# Fitting a minibinder to a pseudouridine synthase

An exposed protein strand poses a double chemical problem. Its backbone needs hydrogen-bond partners in the right geometry, while its side chains need neighbors of suitable size and polarity. The target here, a pseudouridine synthase family protein from Mycoplasmopsis, presents such strands amid loops, with aromatic, aliphatic and charged groups close together.

Target sequence: MLSYLNYKHNDSFIPSHIGRLDKETSGLILYGKNYMTVSKFNNTQSLFTKRYIFKSDFNESRKIVDLYFYKDKTGKIKVSKNKTDKSKYAQTLLYTENNKKYAELKTGRKHQIRLTLKYLGKPIYGDKKYGGKIAERLMLHSYYIKLNGLDGELKYLNNLEFYSHPKW

Starting minibinder, 71 residues: EIKVKGKGKKKGKAYDHIIVPLSENPDIYTLALPYLNKKGEWKLVSNSKKIENKEEMIKELEKLIEEILKQ

Predicted complex (target, then binder):
């Protein structure tokens, strides 16, 4: 109690996000309440399981998409099957269950799911940047996070699962 | 609505380490704090009010922590 109240008195560290969520993407974000937590989580989050729900014309039961993410000469993020020195690999698992579309990933490359679906010709509904069908918003939602690989005083948080389903 | 699931043990206060915001817009959040209750069950206290800046976030976190401490 007292140590927590003492933290509030010093405002030197403001809770900060762990990982990233695109501005238009809804859903779960993790925030760390102190520097140690943010640092340890950022170093470990590649071991977390992250799942998204989306709407698009994608209808395959399961597809693994391996792409290399790079910036072109104008600074725009592009994808390719071909590795280059400046590209970054990312794998996206896409699947359909009960007519709902899901993505699972370990990495968080900028616009990873959006660009992967654009590459497949099945852009997310409401994705103005990547040519999705018109919708009230970007139909992409971070609905599930499972913690894994945390050590030390954070080890008790492992296997904790968080869920939030979109309203759409 | 944010839901939590995990193994329960009578130890630790997850709210000392993490917040689980639900984002609908940049800087607009519904906040939730995970905690282990006295029975060792993972629970959330949450605020359905949207939070538009970090000063509001801190104030709402203080309210949620007080709510947990009353449990």
């Amino acid at each position: 109690m007292l140590s927590y109240l003492n933290y509030k008195h010093n405002d030197s560290f403001i809770p900060s996000h762990i990982g990233r969520l695109d501005k238009e993407t809804s859903g779960l974000i993790l925030y760390g309440k102190n520097y140690m937590t943010v640092s340890k989580f950022n170093n470990t989050q590649s071991l977390f399981t992250k799942r998204y729900i989306f709407k698009s014309d994608f209808n395959e039961s399961r597809k693994i998409v391996d792409l290399y993410f790079y910036k072109d000469k104008t600074g725009k993020i592009k994808v390719s099957k071909n590795k280059t020195d400046k590209s970054k690999y990312a794998q996206t698992l896409l699947y359909t269950e009960n007519n709902k579309k899901y993505a699972e990933l370990k990495t968080g490359r900028k616009h990873q799911i959006r660009l992967t679906l654009k590459y497949l010709g099945k852009p997310i509904y409401g994705d103005k940047k990547y040519g999705g069908k018109i919708a009230e918003r970007l139909m992409l939602h971070s609905y599930y996070i499972k913690l894994n690989g945390l050590d030390g005083e954070l080890k008790y948080l492992n296997n904790l699962e968080f869920y939030s389903h979109p309203k759409w | 609505e944010i839901k939590v699931k995990g193994k329960g043990k009578k130890k630790g206060k997850a709210y000392d380490h993490i917040i689980v915001p639900l984002s609908e817009n940049p800087d607009i959040y519904t906040l939730a704090l995970p905690y282990l209750n006295k029975k060792g069950e993972w629970k959330l206290v949450s605020n359905s009010k949207k939070i538009e800046n970090k000063e509001e976030m801190i104030k709402e976190l203080e309210k949620l922590i007080e709510e947990i401490l009353k449990q």

All structures and binding outcomes here are computed, and none has been tested by experiment. Each variant is built on and compared with the template, meaning the best design so far.

## K5N and A14V

This variant underperforms the starting design in silico. Binder Asn5, in the first strand, keeps the lysine's backbone pairing with target Glu161. In a binder loop, Val14 rests against target Tyr156, where alanine made a backbone hydrogen bond. That exchange may be unfavorable, though the mutations cannot be judged separately.

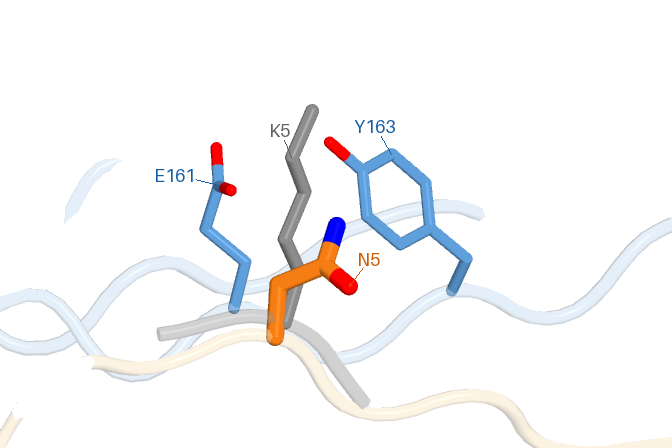
K5N beside target Glu161 and Tyr163, with the old side chain gray, the new one orange and target residues blue. Throughout, dashed lines are the polar contacts of just the one model drawn; the text follows the consensus of the predictions, so the two can differ.

## L44Q and I65A

Together, these mutations underperform by a wide margin in silico, and no reliable bound arrangement emerges. In the template, Leu44 of the fourth strand grazes target Phe162, and helix residue Ile65 meets target Tyr4. Both mutations remove hydrophobic bulk, which could undermine the interface or the binder's own fold.

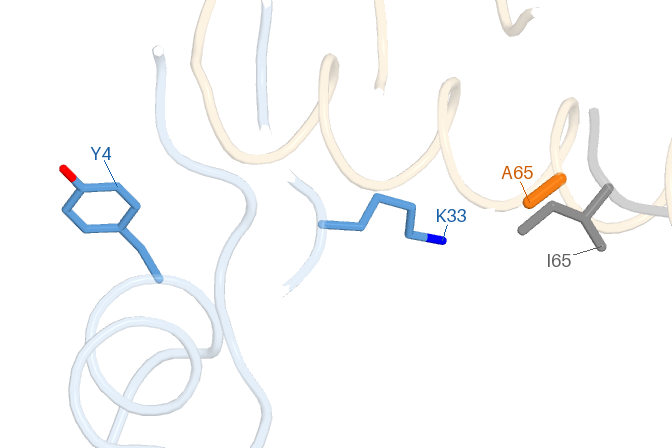
I65A with target Tyr4 and Lys33.

## K5R, I18L, E62D and I65V

This combination outperforms the starting design in silico and becomes the template. Binder Arg5 keeps the backbone pairing with target Glu161, adds a salt bridge to it, and both hydrogen-bonds to and lies against target Tyr163. Arginine's flat, charged tip is well suited to an acid beside an aromatic ring.

In the binder's second strand, Leu18 retains target Phe41 and Phe162 and also reaches Leu30. On the helix, position 62 makes no lasting target contact either way, while Val65 gives up target Tyr4 and brushes Lys33. Binder His17 trades target Tyr156 for Thr37. Arg5 and Leu18 are plausible sources of the gain, but neither is tested alone.

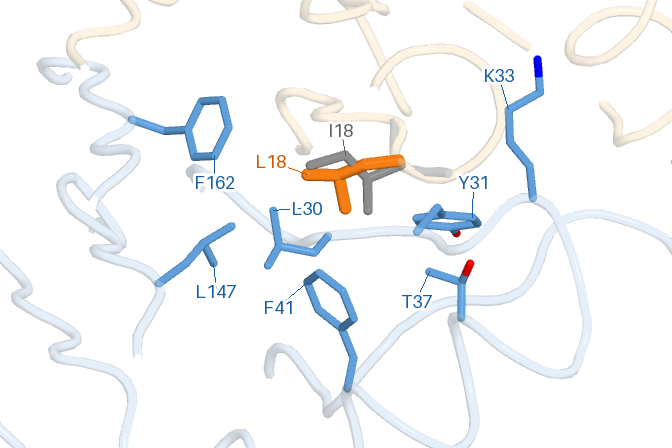
I18L among target residues including Leu30, Phe41 and Phe162.

## Y15K, H17N, P21L and S23L

In silico, the variant underperforms the new template. Binder positions 15 and 17 lose backbone hydrogen bonds to target Lys33, position 21 loses its bond to target Ile29, and position 23 its bond to target Gly27. The new leucines still touch the target, but nonpolar contact seems a poor substitute for pairing along the second strand and its flanking loops.

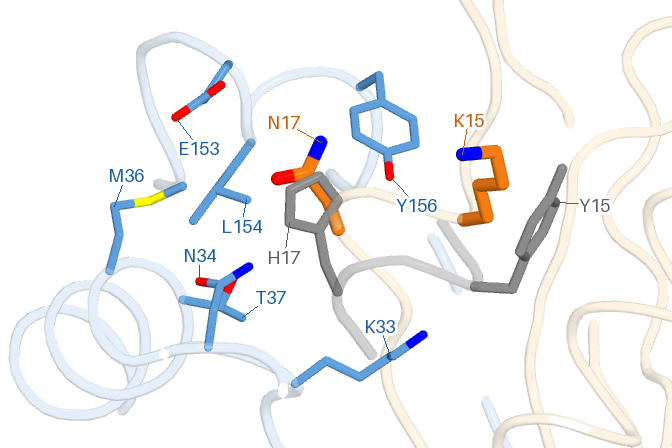
H17N and Y15K near target Lys33, Thr37, Leu154 and Tyr156.

## K11M, H17Y, E24K and I28V

These mutations underperform heavily in silico, and the binder shifts on the target. Binder Tyr17 leans on target Lys33 without the histidine's backbone bond, and charge reversal at binder position 24 removes a salt bridge to target Arg137. Binder positions 11 and 28 lose only faint contacts. Binder Arg5 also loses its salt bridge and its hydrogen bond to target Tyr163, suggesting that the disturbance spreads across the interface.

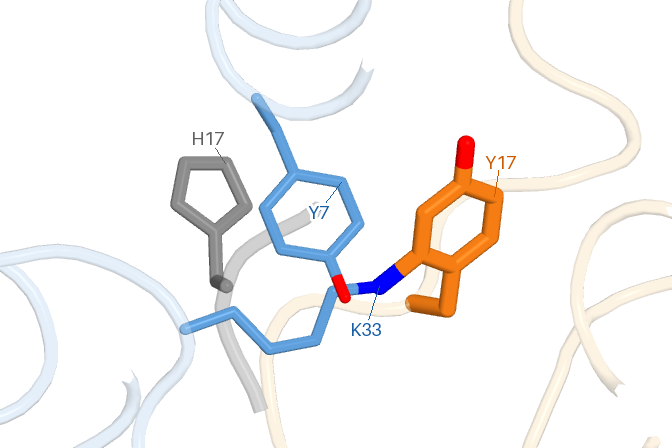
H17Y with target Tyr7 and Lys33, the old binder overlaid on the new pose.

## I2T, K3Y, R5W and I19L

The variant falls far short of the template in silico, with no trustworthy placement on the target. Previously, binder Ile2 touched target Leu28, while binder Lys3, Arg5 and Ile19 paired with the target backbone at Tyr163, Glu161 and Tyr31. Tryptophan cannot replace arginine's salt bridge, but without a dependable structure the cause stays open.

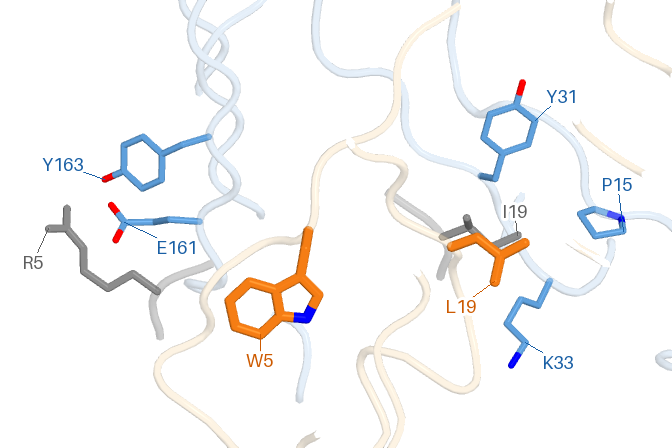
I19L and R5W with target Pro15, Tyr31, Glu161 and Tyr163.

## P21Q and Y29R

This pair outperforms the template in silico, and both mutations carry forward. Like the proline, binder Gln21 pairs with the backbone of target Ile29 and lies against Ile29 and Tyr31, though it no longer touches Leu30. Binder Arg29, in the third strand, grazes target Tyr31, where the template's tyrosine had no lasting contact. Binder His17 leaves target Thr37 and regains its hydrogen bond to Tyr156.

These modest changes do not clearly explain the gain. One possibility is that glutamine, which has the backbone NH that proline lacks, fits a strand better.

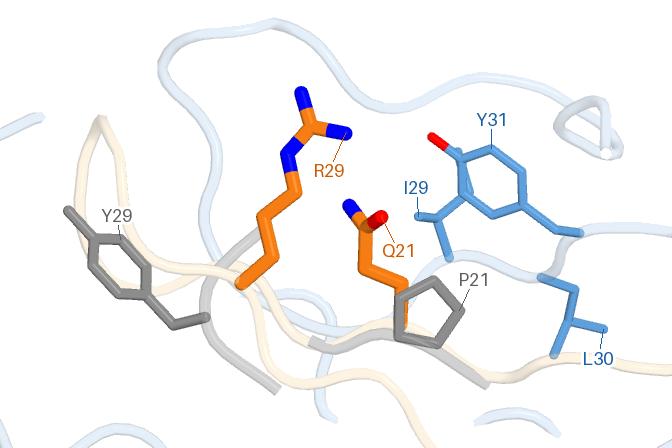
P21Q and Y29R beside target Ile29, Leu30 and Tyr31.

## W42F and L69F

The result is roughly a tie in silico, so the template stays. In the binder's fourth strand, Phe42 reaches target Tyr156 and Leu157 as well as the tryptophan's partner, Leu160. On the helix, Phe69 loses the leucine's contact with target Tyr4. The gain and loss may cancel, or both may matter little.

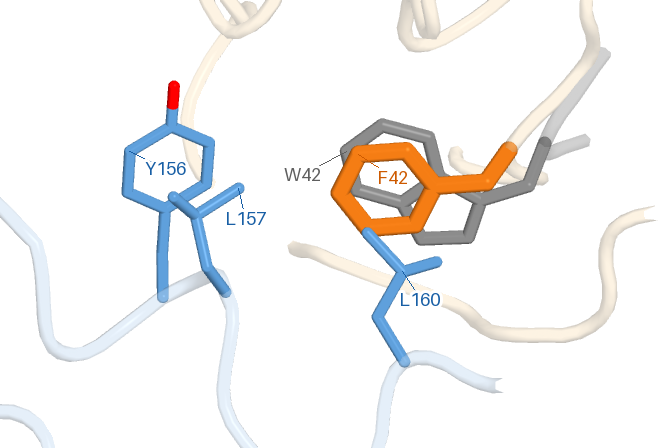
W42F with target Tyr156, Leu157 and Leu160.

## I2V, R5K, V65I and L69Y

This set underperforms sharply in silico. Binder Val2 still meets target Leu28, and the altered helix finds contacts with target Tyr4, Leu5 and Tyr7. The clearest loss is at binder position 5, where lysine keeps the backbone pairing but none of arginine's side-chain interactions with target Glu161 and Tyr163. Positive charge alone appears insufficient there.

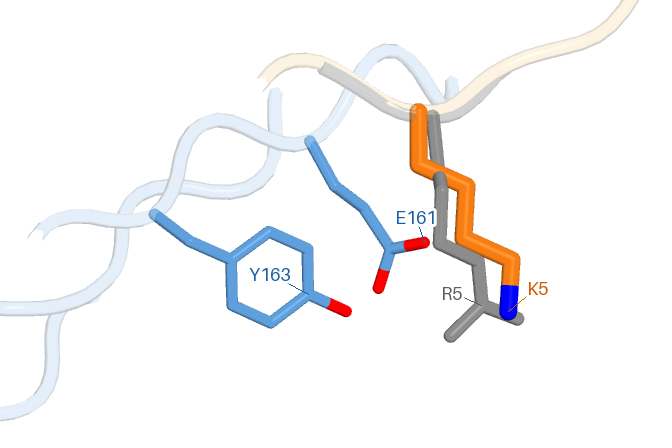
R5K beside target Glu161 and Tyr163.

## R29K and L44K

With these lysines, the design underperforms in silico. Binder positions 29 and 44 lose their light contacts with target Tyr31 and Phe162, respectively. Farther away, binder Ile2 releases target Leu28 and binder Val65 releases target Tyr4, so the cost may lie in how the whole binder sits.

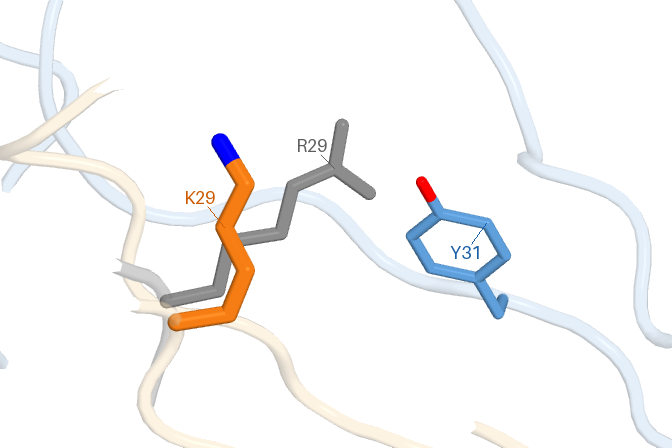
R29K with target Tyr31.

## V4M and L22F

The variant underperforms its template in silico. Binder Met4 adds target Leu160 to the valine's contact with Phe162, and binder Phe22 adds target His141 to Gly27 and Ser164. Binder Pro34, however, comes away from target Phe162. Larger side chains may win local contacts while displacing their neighbors.

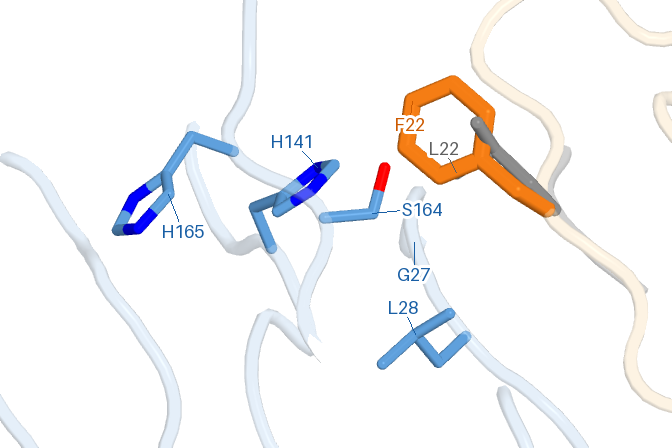
L22F near target Gly27, His141 and Ser164.

## K3S, V20A, P34Q and K54A

Here the design underperforms drastically in silico and yields no convincing complex. In the template, binder Val20 and Pro34 both sit against target Phe162, with Val20 also meeting target Leu30. Binder Lys3 pairs with target Tyr163, and binder Lys54 touches target Ile14. Smaller or more polar groups around target Phe162 are a reasonable suspect, though the blame cannot be divided.

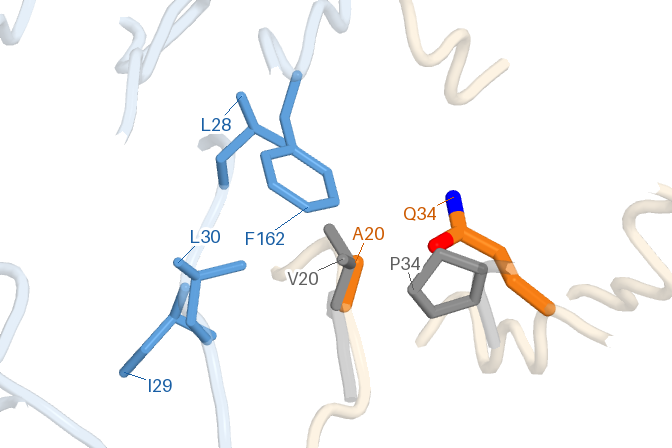
V20A and P34Q with target Leu28, Ile29, Leu30 and Phe162.

## R5K, Q21L, S23G and L44I

In silico, this variant greatly underperforms, and the binder changes position. Binder Leu21 meets target Leu28, Leu30 and Phe162 but loses its backbone bond to Ile29, as leucine did here before. Binder Gly23 stops pairing with target Gly27, and binder Lys5 again lacks arginine's side-chain contacts. Closer contact between binder Ile44 and target Phe162 apparently cannot compensate.

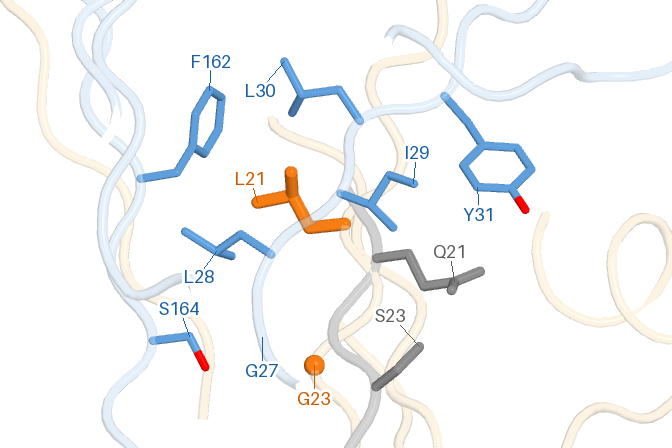
Q21L and S23G along target Gly27 through Tyr31, with Phe162 and Ser164.

## G6A and K13E

These mutations leave the design far behind the template in silico. Binder Ala6 settles against target Leu160, which glycine only grazed, and binder Glu13 keeps the backbone hydrogen bond to target Tyr156. The contacts do not explain the drop. Lost loop flexibility or the reversed charge might contribute.

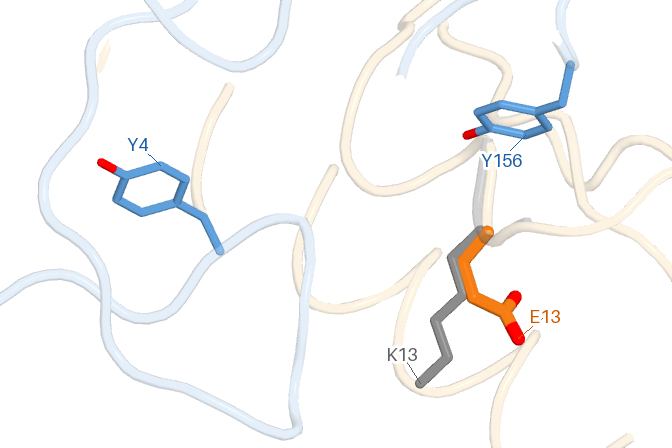
K13E with target Tyr4 and Tyr156.

## E1Y and S23F

The template outperforms this variant in silico. Binder Tyr1 gains a backbone hydrogen bond to target Ser164, and binder Phe23 preserves the pairing with target Gly27. The penalty may be indirect, since binder His17 loses its hydrogen bond to target Tyr156 and binder Val65 leaves target Tyr4.

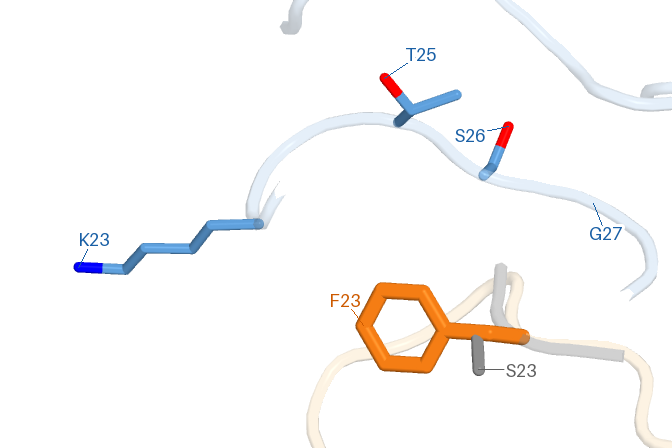
S23F near target Lys23, Thr25, Ser26 and Gly27.

## V4A, R5K, H17P and N47E

This combination underperforms in silico. Binder Ala4 still touches target Phe162, and position 47 stays out of steady contact. Binder Pro17 keeps the backbone bond with target Lys33 but cannot reproduce histidine's hydrogen bond to target Tyr156. That tyrosine also loses binder Lys13 and Ala14 as partners while gaining Asp16. Both this rearrangement and the loss of arginine's contacts could contribute.

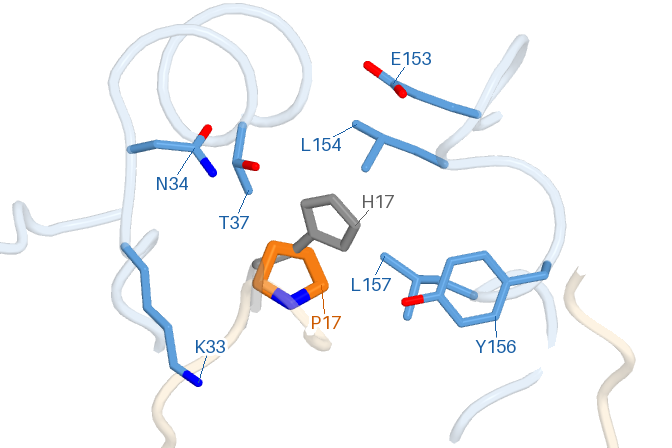
H17P among target Lys33, Thr37, Tyr156 and Leu157.

## I19V, E24P, R29F and W42F

The design underperforms by a large margin in silico. Binder Val19 stays paired with target Tyr31 but touches Lys33 in place of Pro15. Binder Pro24 loses a backbone hydrogen bond to target Arg137, and binder Phe29 loses a faint contact with target Tyr31. Binder Phe42 repeats its contacts from the earlier tie, which points tentatively to the other mutations.

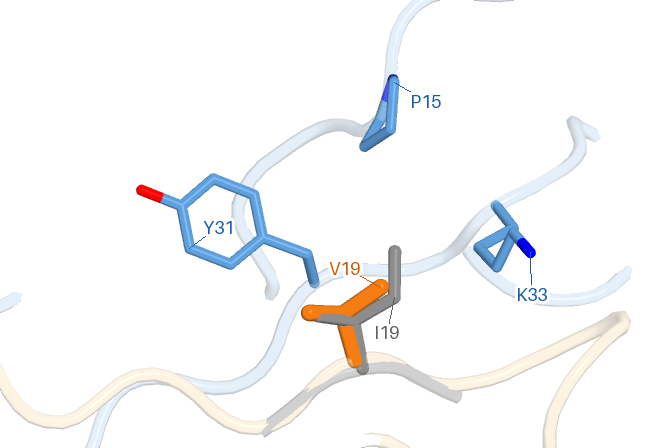
I19V with target Pro15, Tyr31 and Lys33.

## E1R, L18S, L22F and L61F

The template far outperforms this set in silico. Binder Ser18 retains target Phe41 but loses Leu30 and Phe162, and neighboring binder His17 loses its backbone bond to target Lys33. Binder Arg1 remains peripheral, while binder Phe22 and Phe61 meet target His141 and Pro15, respectively. A small polar group in a hydrophobic pocket is a likely liability.

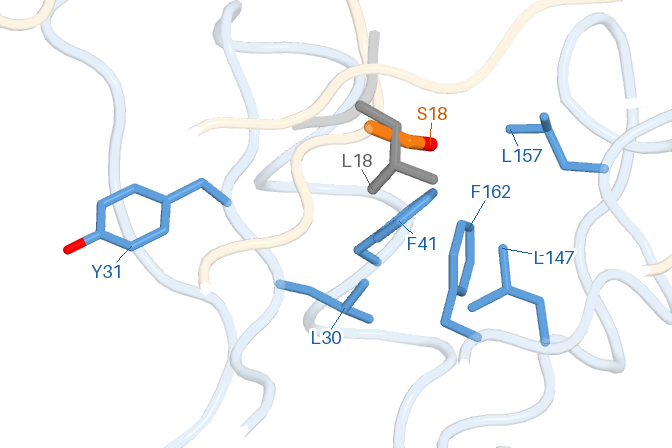
L18S among target Leu30, Phe41, Leu147 and Phe162.

## K13L and I58V

This pair underperforms in silico. Binder Leu13 only brushes target Tyr156, without the former backbone hydrogen bond. On the helix, the shorter Val58 keeps target Pro15 but no longer reaches Tyr7. Either loss could account for the decline.

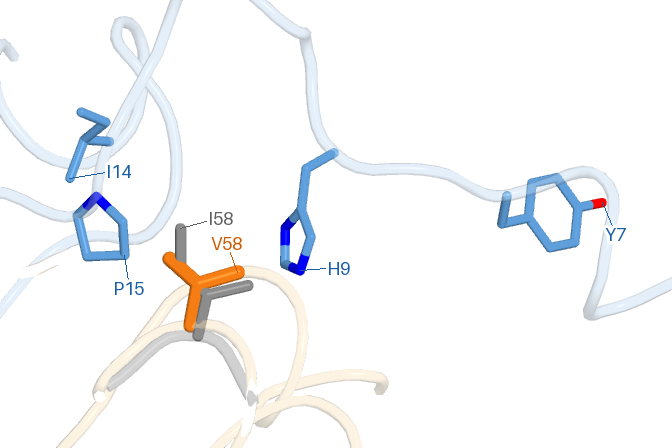
I58V near target Tyr7, His9, Ile14 and Pro15.

## The resulting design

The best design carries K5R, I18L, P21Q, Y29R, E62D and I65V. It far outperforms the start in silico, and its interface is predicted with confidence.

Final sequence: EIKVRGKGKKKGKAYDHLIVQLSENPDIRTLALPYLNKKGEWKLVSNSKKIENKEEMIKELDKLVEEILKQ

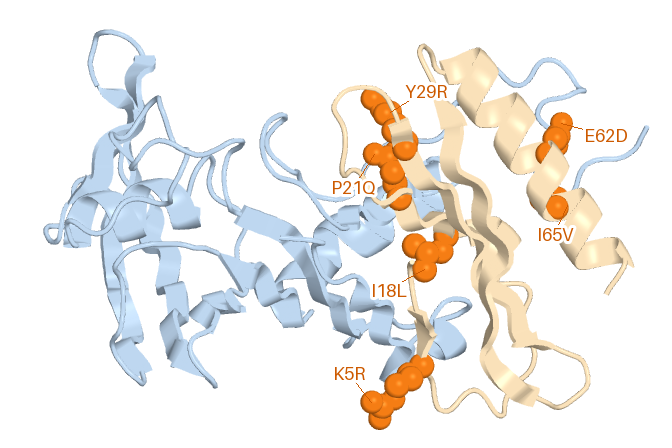
The whole final complex, with the target pale blue, the binder pale orange and side chains that differ from the start as orange spheres.

## What this target wants from a binder

The predictions favor backbone pairing as the foundation. Binder positions 3 and 5 pair with target Tyr163 and Glu161, while binder positions 17, 19, 21 and 23 pair with target Lys33, Tyr31, Ile29 and Gly27.

Side-chain preferences are inferences, because every variant combines mutations. The models favor arginine at binder position 5, engaging target Glu161 and Tyr163 together. They favor medium-sized nonpolar groups, such as binder Val4, Leu18, Val20 and Pro34, around target Phe162. Histidine at binder position 17 offers target Tyr156 a hydrogen bond, and glutamine at 21 does well alongside arginine at 29. Aliphatic helix residues at 58, 65 and 69 cover target Tyr4, Leu5, Tyr7 and Pro15.

The predictions argue against lysine in place of binder Arg5, leucine at 21, serine at 18, polar residues at 44 and charge reversals at 13 or 24. Extra hydrophobic contact is not expected to strengthen binding when it comes at the expense of backbone pairing.